# Antibody substitutions against a YlbF family regulator

The target is a YlbF family regulator from Chloroflexota, possibly a single domain of it.

Target sequence: MNDQVNEDIEIASSSIVKQSARDFAAAIAETPQFKAFEQAAYAFRNDQAAQQAMQALQQKQQSLRPLMQLNALNNIQREELLELQSAFTSQPVVQEYFSAQVELTTLCQALGDELSGAIGLNYAAACVASCCG

Starting Fv, with heavy (H:) and light (L:) chains each numbered sequentially: VH: QVHLVQSGAEVKEPGSSVTVSCKASGGDVDYLYVSWVRQAPGQGLEWMGGILIRHQKATSAQRFQGRVTFTADESTTTVYMDLSSLRSDDTAVYYCARLSFVLFLSSSSSVQQIIDSWGQGTLVTVSS VL: EIVMTQSPATLSLSSGERATLSCRASRSVSDAVAWYQQKPGQAPRLLIYDELLTRTGFSARFAGSGSGTEFTLTISSLQSEDSAIYYCQQLNLFRTVTFGQGTKVEIK

All structures and binding effects described here come from computation, not measurement.

## The heavy-chain loops and CDR-L3

With H:Tyr31Lys, the modelled interface deteriorates relative to the starting design, our initial reference. The CDR-H1 tyrosine packs against target Gln95 and Glu96 and hydrogen-bonds to the latter. Lysine might seem a natural partner for glutamate, but this variant cannot be placed reliably, suggesting that the ring matters more than charge.

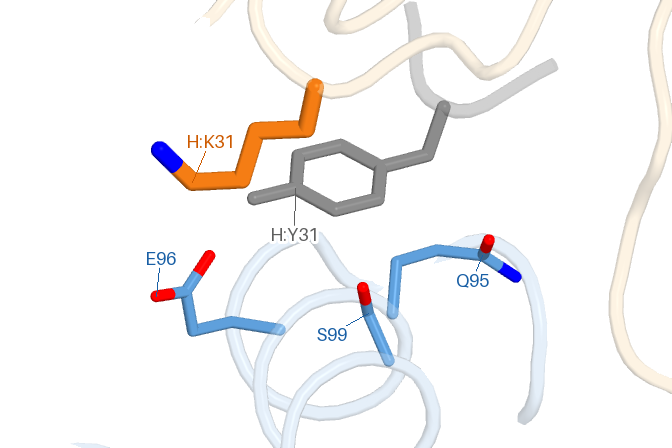
H:Tyr31Lys near target Gln95, Glu96 and Ser99, with the old side chain gray, the new one orange and target residues blue. In every panel, a dashed line is a polar contact in that particular model; only those that persist from model to model count as bonds in the text.

H:Ser108Pro ranks higher and becomes the reference. In CDR-H3, serine makes no lasting contact and proline only grazes target Gln61, while L:Arg95 gains a hydrogen bond to target Ser99. Proline may help by restricting the loop's backbone.

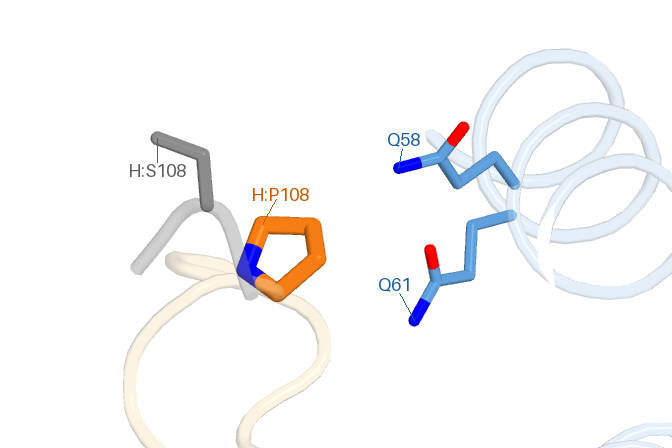
H:Ser108Pro beside target Gln58 and Gln61, with the old binder superposed on the new pose.

Two residues away, H:Ser106Phe scores far below the reference. The serine has no persistent partner, and the phenylalanine variant yields no dependable pose, so contacts cannot explain the drop.

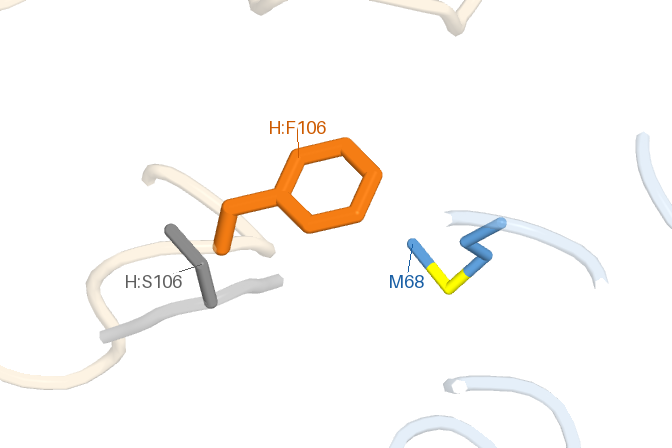
H:Ser106Phe with target Met68.

L:Leu93Ile ranks far lower. This CDR-L3 leucine only brushes target Gln101 and Val102, yet its isomer leaves the complex without a trustworthy pose. Branching next to the backbone may suit this position poorly.

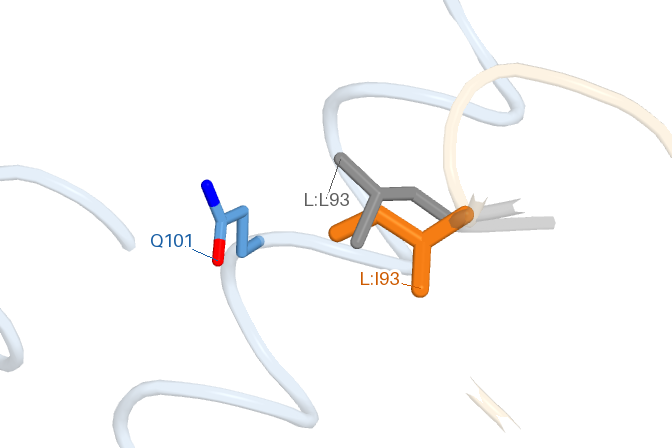
L:Leu93Ile with target Gln101.

The modelled interface deteriorates with H:His55Tyr in CDR-H2. Tyrosine turns a glancing contact with target Glu96 into a hydrogen bond, but L:Phe94 loses its packing on target Thr106 and L:Arg95 its bond to target Ser99. The larger ring may shift how the Fv sits.

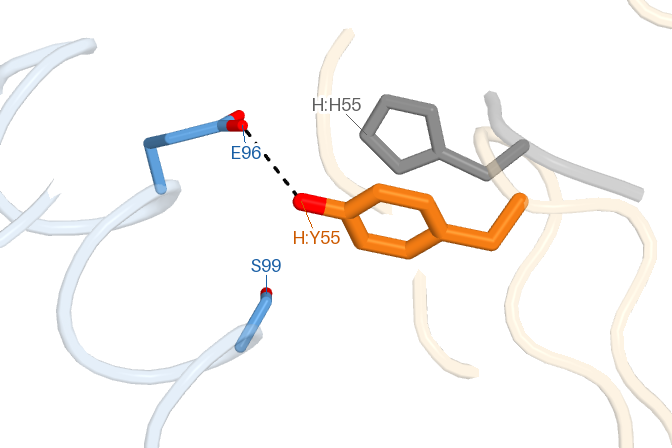
H:His55Tyr with target Glu96 and Ser99.

H:Phe101Val + L:Thr56Tyr scores far below the reference. The CDR-H3 phenylalanine packs on target Phe98 and Val102, whereas the CDR-L2 threonine just reaches target Leu82. No convincing pose remains. Losing the ring from a hydrophobic patch is a plausible cause, but this trial cannot separate the substitutions.

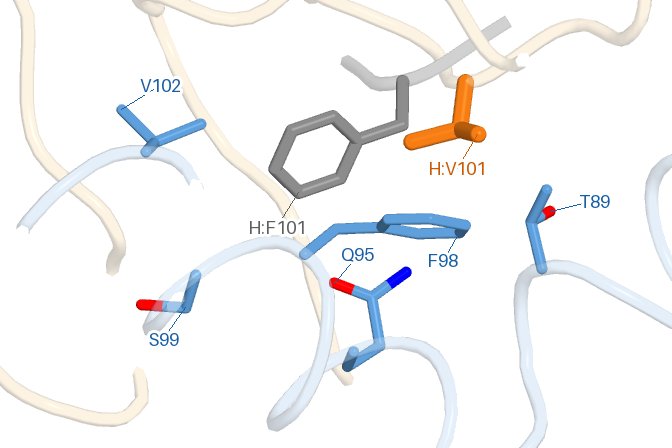
H:Phe101Val among target Thr89, Gln95, Phe98, Ser99 and Val102.

H:Arg54Lys ranks about level, so the reference stands. Both side chains are positive and both merely skim target Glu96, so little changes for CDR-H2.

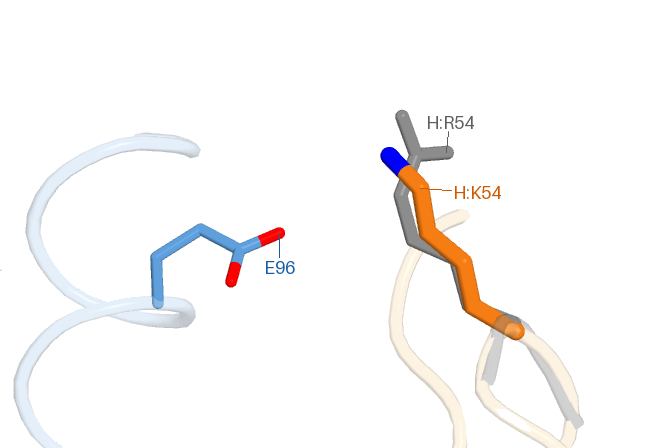
H:Arg54Lys with target Glu96.

## CDR-H3 and the surface around target Phe98

H:Leu105Asn improves the modelled interface and is carried forward. Leucine packs on target Gln61, Met68 and Leu81, while asparagine only grazes Gln61 and Met68. However, H:Leu103 gains packing on target Gln85, Thr89 and Phe98, as though the smaller, polar neighbour lets the loop settle differently. The light-chain contacts lost with H:His55Tyr disappear here too, so their loss alone is not decisive.

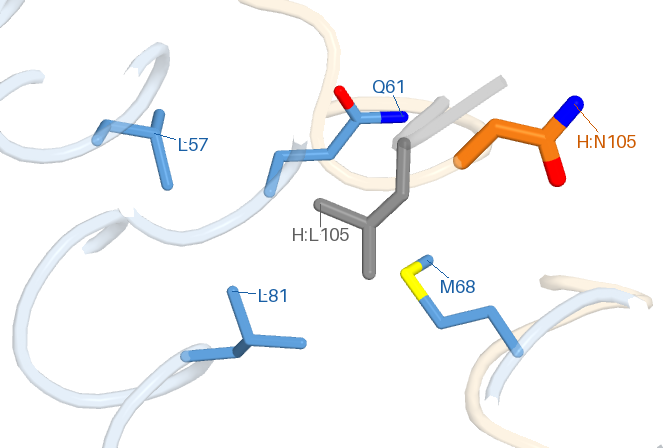
H:Leu105Asn with target Leu57, Gln61, Met68 and Leu81.

H:Leu52Arg + H:Val111Pro scores above the reference and replaces it. Where leucine has no regular partner, arginine reaches from CDR-H2 to pack on and hydrogen-bond with target Ser99. Proline keeps valine's packing on target Phe98, perhaps stiffening CDR-H3. L:Arg95 gains a backbone hydrogen bond with target Thr106, while H:Tyr31 loses its bond to target Glu96 and H:Ser106 loses its packing on target Gln61 and its bond to Gln85. Neither substitution can be credited alone.

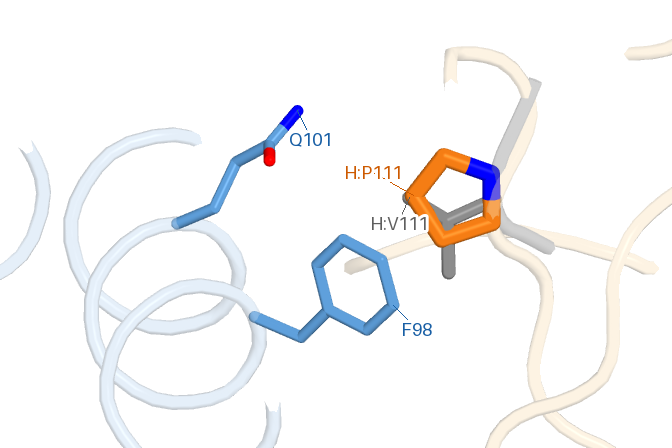
H:Val111Pro with target Phe98 and Gln101.

H:Ser106Phe + L:Leu93Met ranks higher, giving a new reference. Serine by now lightly touches target Leu57, Gln61 and Leu81; phenylalanine packs against Leu81, Leu82 and Gln85. Flexible, unbranched methionine keeps leucine's current packing on target Gln101 and Val102 and adds Phe98, and H:Gln113 also comes to rest on Val102. The phenylalanine that fared badly earlier may be accommodated by the intervening substitutions, by the methionine, or by both.

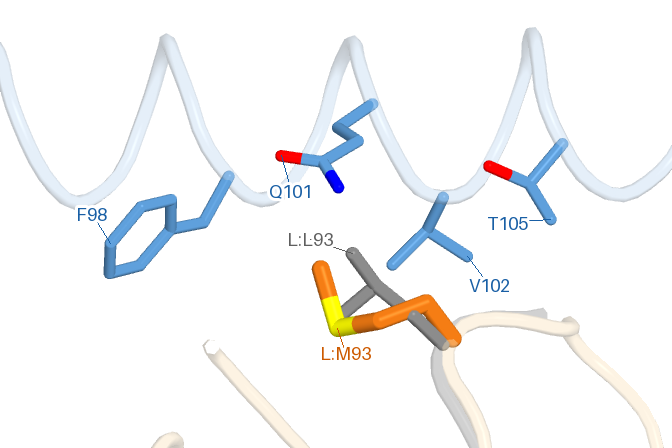
L:Leu93Met with target Phe98, Gln101, Val102 and Thr105.

With H:Arg54Lys + H:Phe101Pro, the modelled interface deteriorates sharply. Lysine skims target Glu96 as arginine does. Proline packs on target Thr89 and Phe98 but gives up the phenylalanine's contacts with Gln95 and Val102. L:Phe94 gains a backbone hydrogen bond with target Gln109, but the L:Arg95 salt bridge to target Glu103 goes, as does packing by H:Gln113 on Val102 and L:Met93 on Gln101. Since the lysine alone was neutral earlier, proline is the likelier cause.

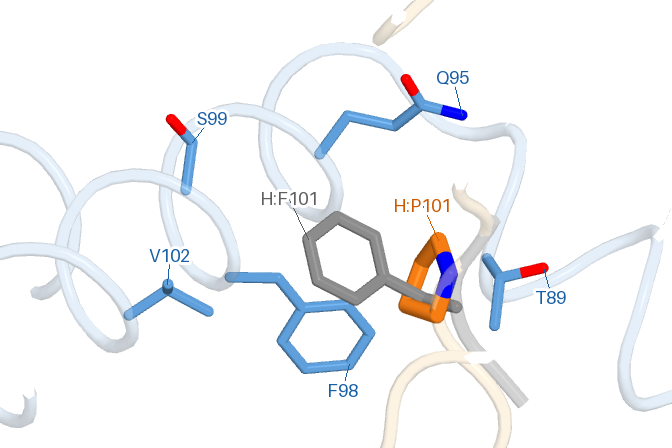
H:Phe101Pro among target Thr89, Gln95, Phe98, Ser99 and Val102.

## The light-chain edge and the hydrophobic centre

L:Phe94Trp leaves the ranking essentially unchanged and is not kept. Tryptophan retains the packing on target Thr105 and Gln109 and adds Thr106, while L:Arg27 gains a hydrogen bond to Gln109. This polar stretch seems to accept either ring without rewarding the larger.

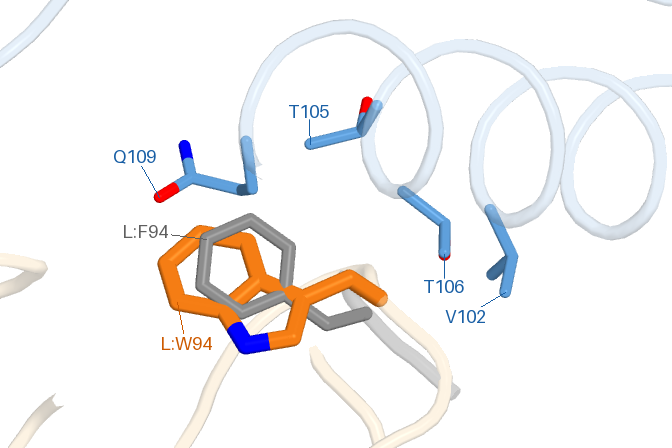
L:Phe94Trp with target Val102, Thr105, Thr106 and Gln109.

L:Arg27Ser + L:Thr54Asp scores about the same as the reference, which stays. Serine forfeits the CDR-L1 arginine's salt bridge with target Asp113 and its packing on Ala124. Neither residue at L:54 engages the target consistently. The bridge may be worth little, as is common for exposed ones, although compensation by the aspartate cannot be excluded.

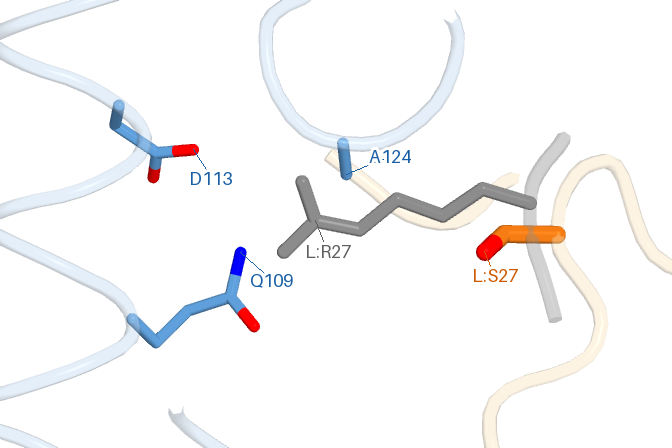
L:Arg27Ser with target Gln109, Asp113 and Ala124.

H:Leu103Asp ranks far lower. Leucine packs on target Gln85, Phe88, Thr89 and Phe98, with a backbone hydrogen bond to Gln85; aspartate hardly reaches Gln85. L:Met93 gains target Thr105, but H:Asn105 loses its backbone bond with target Gln61 and H:Phe106 its packing on Leu82 and Gln85. A carboxylate is costly to bury against aromatic rings, and probably dislodges this part of CDR-H3.

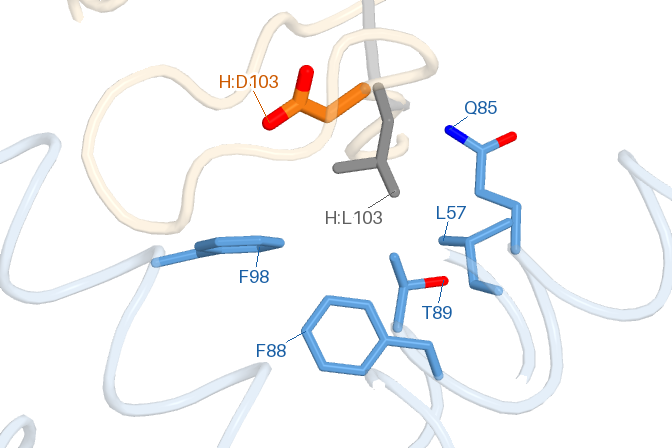
H:Leu103Asp with target Leu57, Gln85, Phe88, Thr89 and Phe98.

L:Met93Ala scores below the reference. Methionine's packing on target Phe98, Gln101 and Val102 shrinks to faint contact with Val102 and Thr105. H:Phe101 also loses target Gln95, and H:Gln113 loses Val102. Alanine appears too short for the space, and the isoleucine trial suggests that shape matters too.

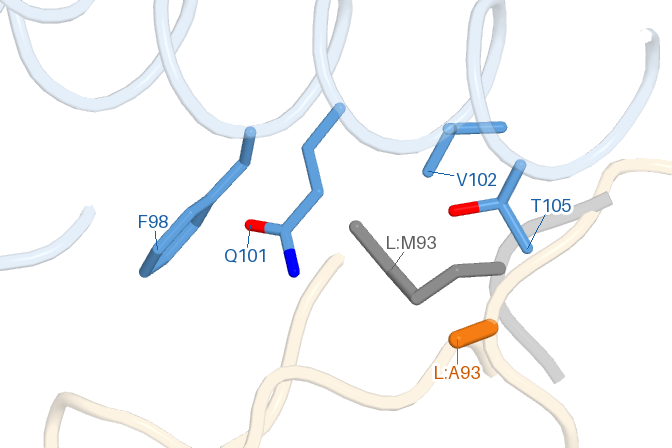
L:Met93Ala with target Phe98, Gln101, Val102 and Thr105.

## What the target asks of a binder

The best design carries H:Leu52Arg + H:Leu105Asn + H:Ser106Phe + H:Ser108Pro + H:Val111Pro + L:Leu93Met. It ranks far above the start, with a confidently predicted interface.

Final sequence: VH: QVHLVQSGAEVKEPGSSVTVSCKASGGDVDYLYVSWVRQAPGQGLEWMGGIRIRHQKATSAQRFQGRVTFTADESTTTVYMDLSSLRSDDTAVYYCARLSFVLFNFSPSSPQQIIDSWGQGTLVTVSS VL: EIVMTQSPATLSLSSGERATLSCRASRSVSDAVAWYQQKPGQAPRLLIYDELLTRTGFSARFAGSGSGTEFTLTISSLQSEDSAIYYCQQLNMFRTVTFGQGTKVEIK

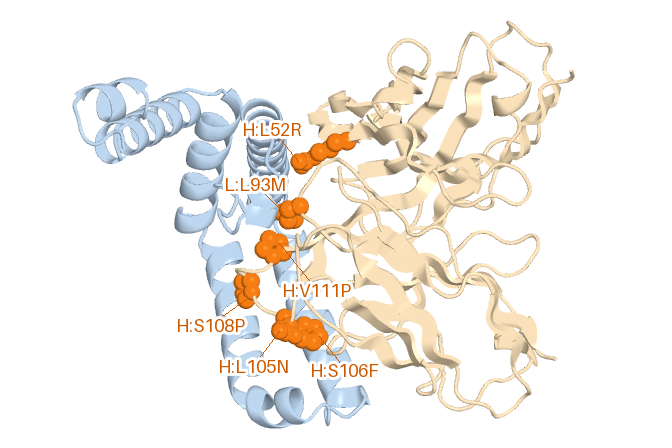
The final complex, target pale blue and binder pale orange, with side chains that differ from the start as orange spheres.

The predictions favor hydrophobic cover over target Phe88, Phe98 and Val102: leucine at H:103, an aromatic ring at H:101 and a long, unbranched side chain at L:93, with H:Pro111 alongside. They also favor proline at H:108, which ends up against target Met54, Leu57, Gln58 and Phe88, and a small polar residue at H:105. Phenylalanine at H:106 suits target Leu81 and Leu82, but is supported only in combination with the other substitutions.

Around this centre, the favored design keeps H:Tyr31 and H:His55 by target Glu96, H:Arg52 on Ser99, an aromatic ring at L:94 on Thr105 and Gln109, and L:Arg95 paired with Glu103. The predictions argue against a negative charge at H:103, lysine at H:31, tyrosine at H:55, isoleucine or alanine at L:93 and, less directly, removing the ring at H:101.